Designing a minibinder against the PTB domain of Docking protein 3

The target was the IRS-type phosphotyrosine-binding (PTB) domain of human Docking protein 3, a signalling adaptor.

Target sequence: EVGEFPVVVQRTEAATRCQLKGPALLVLGPDAIQLREAKGTQALYSWPYHFLRKFGSDKGVFSFEAGRRCHSGEGLFAFSTPCAPDLCRAVAGAIARQRERLPEL

The starting design was a three-helix minibinder of 63 residues: MSEEEREFLRKLRRLEREVRRKKNLSPEEVEEIKNKFEDLMEEFGYPLELGFRILHEIFLANQ

Predicted starting complex, target first:
Amino acid sequence: EVGEFPVVVQRTEAATRCQLKGPALLVLGPDAIQLREAKGTQALYSWPYHFLRKFGSDKGVFSFEAGRRCHSGEGLFAFSTPCAPDLCRAVAGAIARQRERLPEL
Amino acid sequence: MSEEEREFLRKLRRLEREVRRKKNLSPEEVEEIKNKFEDLMEEFGYPLELGFRILHEIFLANQ
Repeated sequence: EVGEFPVVVQRTEAATRCQLKGPALLVLGPDAIQLREAKGTQALYSWPYHFLRKFGSDKGVFSFEAGRRCHSGEGLFAFSTPCAPDLCRAVAGAIARQRERLPEL
Repeated sequence: MSEEEREFLRKLRRLEREVRRKKNLSPEEVEEIKNKFEDLMEEFGYPLELGFRILHEIFLANQ
């Protein structure tokens, strides 16, 4: 399932480095989170679920920590949205669906 | 279990032992350990979140 979530990019070191701020759309694809311009279809960044170190939501903010292989570079990205819990749940589901055969630990 | 899975487990167990031997980790040592786990997950194509979850469990057990 694919979802589109209007968000406001929060100021973090990683967002500043990527020149990301203000209103945008987070689009949950089958393999990645995409950030798109609020007024268009242009994708700005894509974060494969496989390369997320961690993610979560708190008080209307959804966040994730990108790993080293992300095109954005590593670091924390945070987004204000009333749908933060729904976003977090959807990302967790997408990661679970990408879990391949892993050795029993 | 495949040979690739056996190699992953051998490397994972080695990293676990390395972490368990260390006490009073500095912030720099913690970052080095995080990088090693990230390297391991990337080498085998496994999700990074799984590696960081494993590392978190190791840190909790060391308390």

The site on the target combined a basic patch (Arg53, Arg68 and Arg69), accessible backbone along His50, Phe51 and Leu52, and a largely nonpolar tail bearing Leu102, Pro103 and Leu105. The starting binder faced the arginines with acidic residues on helix 2, hydrogen-bonded to the backbone through the start of helix 3, and rested Glu5, Tyr46 and Ile54 against the tail. All structures here, and all gains and losses, were computed rather than measured. Each variant was made from and compared with the best design so far, called the working design.

Variant 1. Glu16→Ile probably ranked worse and was not kept. Binder Glu16, on helix 1, had no stable contact with the target, and the variant could not be placed reliably, so the contacts offered no explanation.

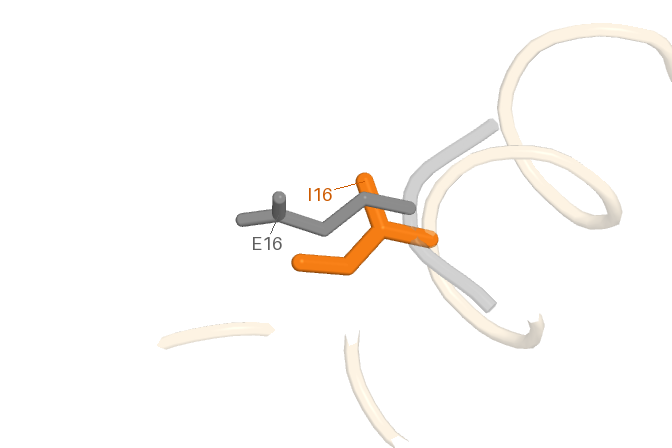
Glu16→Ile is shown with the old side chain gray and the new one orange; target residues, otherwise blue, are too distant to be drawn. The close-ups each come from a single predicted structure, whose polar contacts are dashed; the text goes by what most predictions agree on, which may be fewer bonds.

Variant 2. Glu38→Tyr + Tyr46→Thr was predicted to be deleterious and was dropped. On helix 2, Glu38 had formed salt bridges with target Arg53 and Arg68 and a hydrogen bond to the Arg68 backbone. Tyr46, in the following loop, had lain against target Leu102 and Pro103. The new pose was uncertain, but losing either the charge or the broad aromatic surface could have been costly.

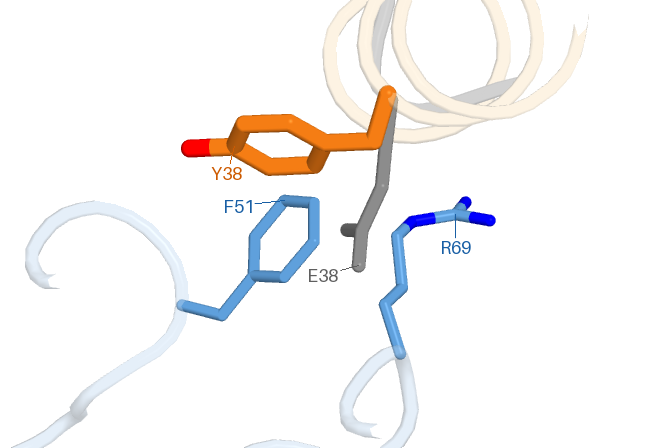
Glu38→Tyr is shown with target Phe51 and Arg69, with the old binder overlaid on the new pose.

Variant 3. With Leu48→Lys, predicted binding was reduced, and leucine stayed. At the start of helix 3, Leu48 had made a backbone-to-backbone hydrogen bond with target His50 while nestling against Phe51 and Arg53. No dependable pose emerged for lysine, whose positive charge would plausibly be unwelcome beside an arginine.

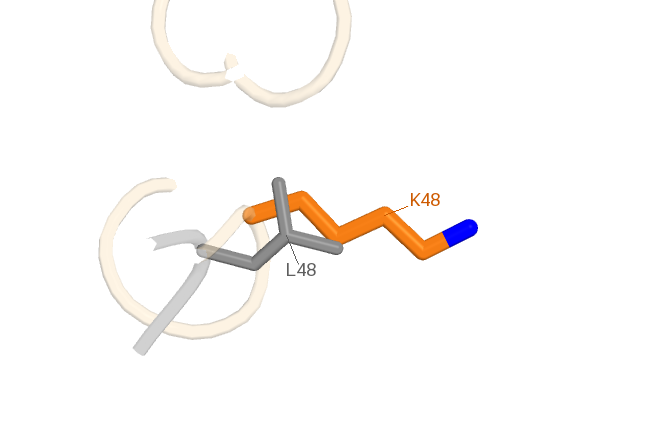
Leu48→Lys is shown with the old binder superimposed on the new pose and no target residue within drawing range.

Variant 4. Tyr46→Met + Phe52→Gln ranked worse and was set aside. It removed two binder rings: Tyr46 from target Leu102 and Pro103, and Phe52, on helix 3, from target Arg53. Flat aromatic faces suit both proline and arginine, and flexible replacements may have fitted less well, although their placement was unresolved.

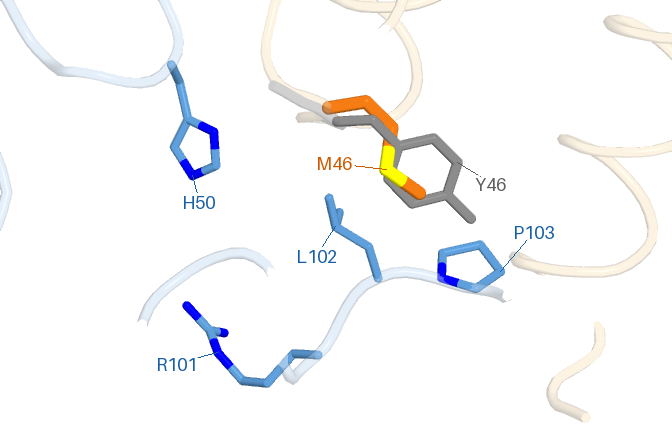
Tyr46→Met is shown among target His50, Arg101, Leu102 and Pro103.

Variant 5. The modelled interface deteriorated with Phe8→Val, which was discarded. Phe8, on helix 1, had only grazed target Pro103, and the variant gave no trustworthy pose. So light a contact explained little, though a smaller, β-branched residue may have weakened the helix or the binder's own packing.

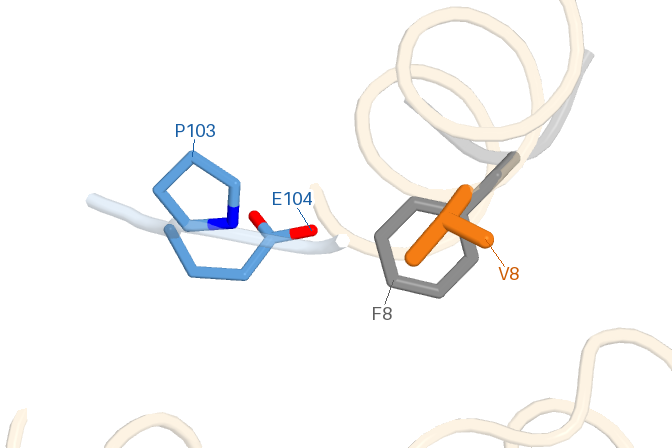
Phe8→Val is shown beside target Pro103 and Glu104.

Variant 6. Asp39→Asn reduced predicted binding, so the working design stood. Asp39, on helix 2, had formed a salt bridge with target Arg68. Asparagine is similar in size but neutral, so this single edit suggested that the charge mattered, even though the new contacts could not be established.

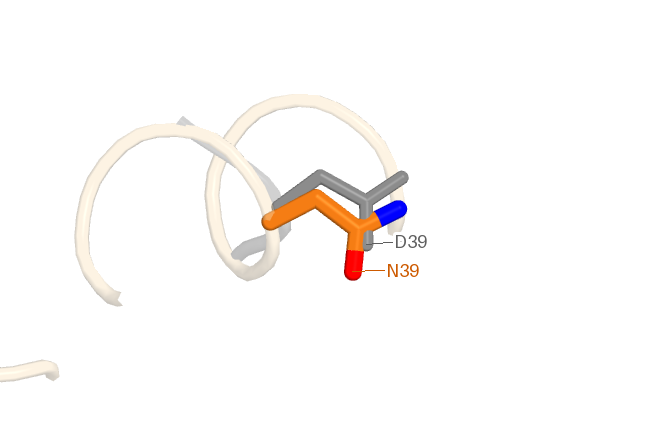
Asp39→Asn is shown with the old binder laid over the new pose and no target residue near enough to draw.

Variant 7. Glu42→Gln + Leu48→Asn ranked worse and was not carried forward. Glu42, on helix 2, had paired with target Arg68 and Arg69, while Leu48 had sat against target Phe51 and Arg53. The edits removed a charge and a hydrophobic side chain together, and without a reliable pose or a matching single edit, neither could be blamed alone.

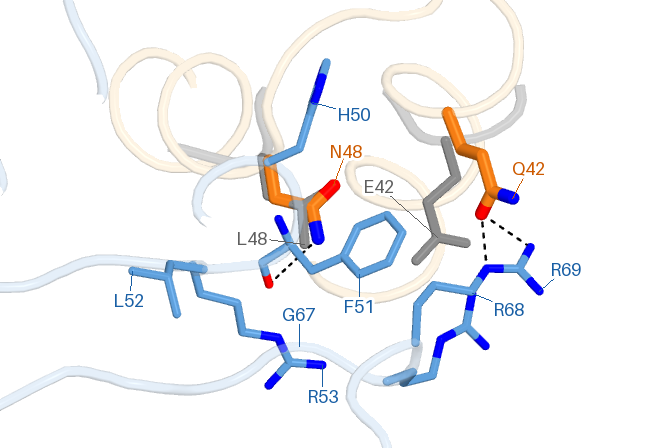
Glu42→Gln + Leu48→Asn is shown with target His50 through Arg53 and Gly67 through Arg69.

Variant 8. Asn35→Glu + Tyr46→Glu was predicted to be deleterious, and both edits were dropped. Asn35, on helix 2, had just brushed target Arg68, whereas Tyr46 had covered target Leu102 and Pro103. The new arrangement was uncertain, but a carboxylate would be a poor partner for that nonpolar pair, however basic the rest of the site.

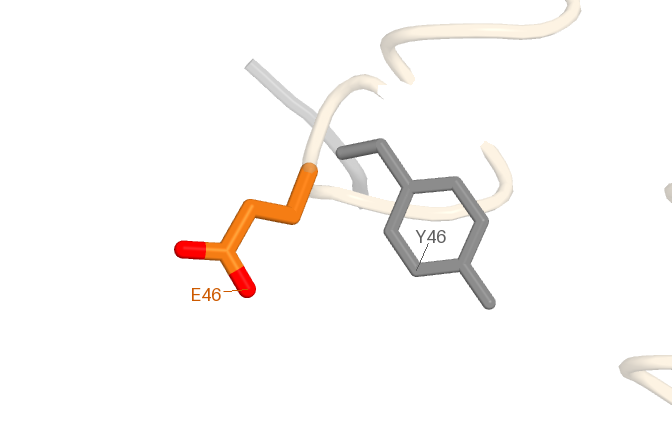
Tyr46→Glu is shown with the old binder aligned to the new pose and no target residue close enough to include.

Variant 9. Predicted binding fell with Leu12→Met + Phe52→Asn, leaving the working design unchanged. Leu12, on helix 1, had made only marginal contact with target Leu105, and Phe52 had leaned on target Arg53. Neither replacement was placed with confidence. As in variant 4, trading the ring for an amide may have hurt, but a second edit again clouded the inference.

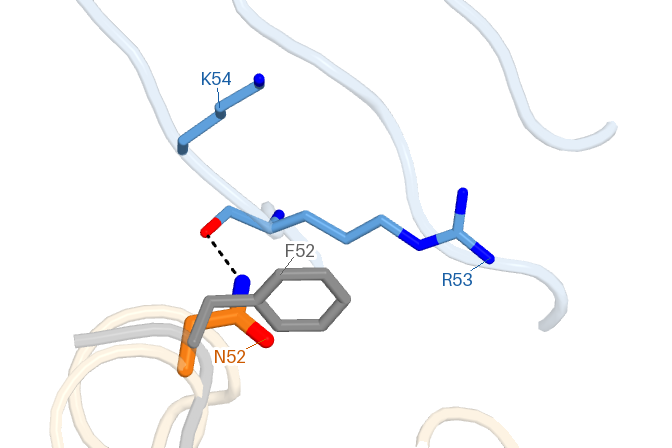
Phe52→Asn is shown next to target Arg53 and Lys54.

Variant 10. Asn35→Asp + Gly45→Leu ranked worse and was rejected. Asn35 had lightly touched target Arg68, and the backbone of Gly45, in the binder's loop, had hydrogen-bonded to target His50. Glycine permits backbone angles that other residues resist, so leucine may have strained the loop. The pose was too uncertain to confirm this or to clear the aspartate.

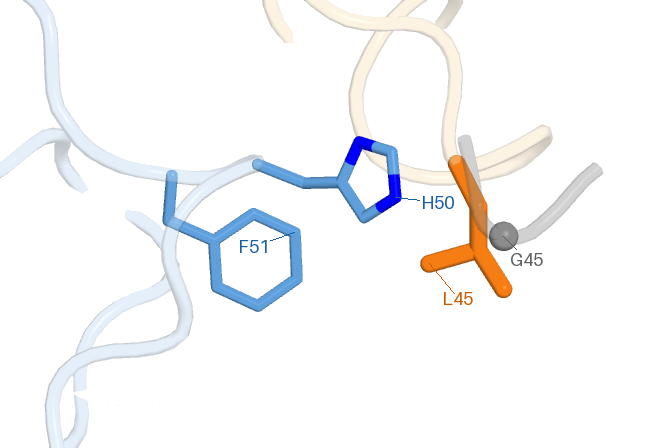
Gly45→Leu is shown with target His50 and Phe51.

Variant 11. With Glu38→Tyr + Gly45→Ser, the modelled interface deteriorated, and neither edit was retained. The binder again gave up the carboxylate bridging target Arg53 and Arg68, along with the glycine that had bonded to target His50. No credible pose resulted. Both positions had featured in earlier setbacks, but always alongside another edit.

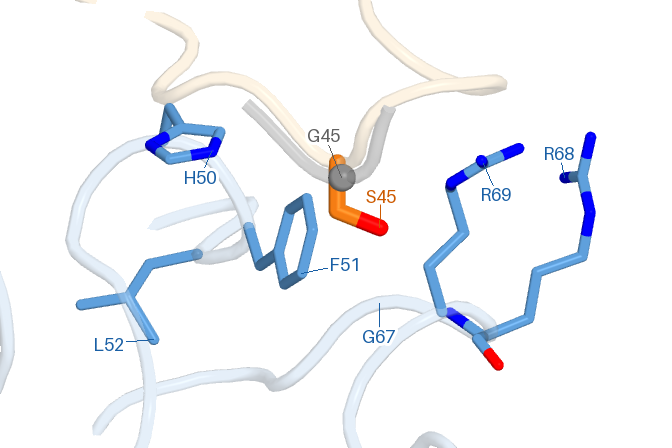
Gly45→Ser is shown with target His50 through Leu52 and Gly67 through Arg69, with the old binder overlaid on the new pose.

Variant 12. Leu25→Pro + Glu49→Val ranked far better and became the working design. On helix 3, Val49 kept the backbone-to-backbone hydrogen bond to target Leu52 but lost glutamate's packing against Arg53 and Phe55. Loop position 25 had no lasting target contact before or after. Elsewhere, binder Phe8 gained packing against target Leu102 and binder Pro47 against target Glu100, while binder Ile54 left target Leu105. Proline may have stiffened its loop, or valine may have been easier than a charged residue to bury beside the paired backbones. The two effects could not be separated.

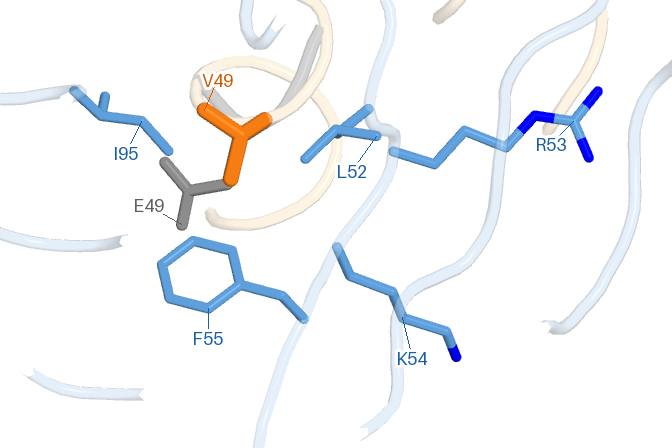
Glu49→Val is shown with target Leu52, Arg53, Lys54, Phe55 and Ile95.

Variant 13. Glu16→Ile + Lys34→Glu improved predicted binding, and both edits were carried forward. Position 16 still made no steady target contact, and position 34, on helix 2, lost its faint touch on target Glu65. Binder Leu48 gained packing against target Leu52. The edited residues' contacts did not explain the gain, though replacing lysine with an acid might suit a basic site at long range. Glu16→Ile alone had probably been deleterious, but in a different background, so credit remained open.

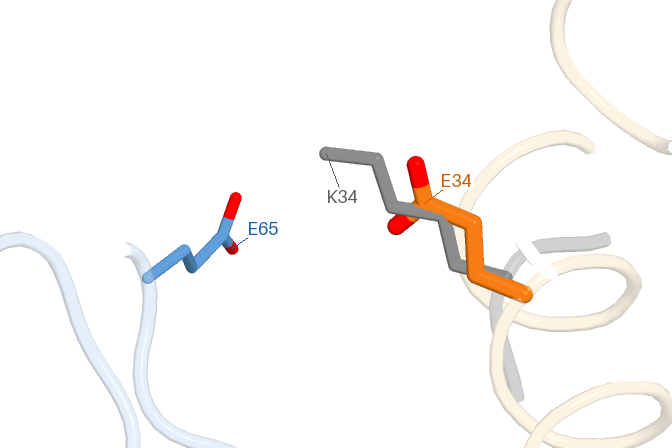
Lys34→Glu is shown with target Glu65.

Variant 14. Glu42→Tyr was predicted to be slightly beneficial and was kept. The salt bridges to target Arg68 and Arg69 gave way to hydrogen bonds with their backbone, while the ring maintained packing against Arg69 and also reached Phe51. Binder Asn35 now packed against and hydrogen-bonded to target Arg68. These additions apparently just outweighed the lost charge pairing.

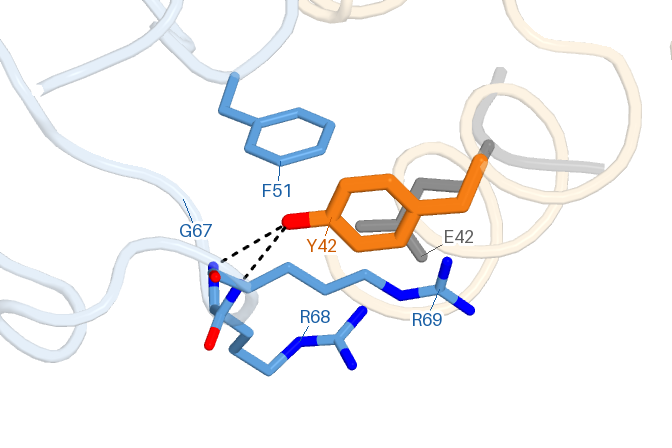
Glu42→Tyr is shown with target Phe51, Gly67, Arg68 and Arg69.

Variant 14 was the best design overall, carrying Glu16→Ile + Leu25→Pro + Lys34→Glu + Glu42→Tyr + Glu49→Val. It ranked far better than the start, and its interface was predicted with confidence.

Final sequence: MSEEEREFLRKLRRLIREVRRKKNPSPEEVEEIENKFEDLMYEFGYPLVLGFRILHEIFLANQ

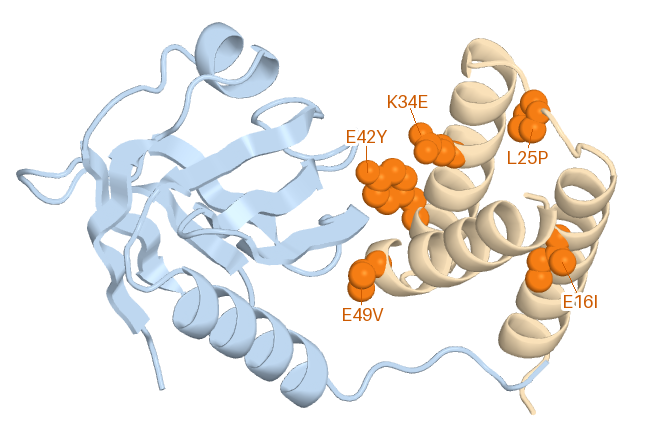
The whole final complex is shown with the target pale blue, the binder pale orange and side chains that differ from the start as orange spheres.

Against this target, the predictions favored acids at binder positions 38 and 39 facing target Arg68, with Glu38 also reaching Arg53. Only the charge at 39 was tested alone. At 42 they slightly preferred tyrosine, which could both pack and hydrogen-bond. They favored nonpolar Leu48 and Val49 where the binder's backbone paired with target His50 and Leu52, although valine's benefit was inseparable from that of Pro25. They also favored keeping the binder's rings, with Phe8 and Tyr46 on target Leu102 and Pro103, and Phe52 on target Arg53. The clearest things to avoid were neutralizing Asp39, putting lysine at 48 and shrinking Phe8 to valine. Paired edits argued more tentatively against replacing Glu38, Gly45, Tyr46 or Phe52.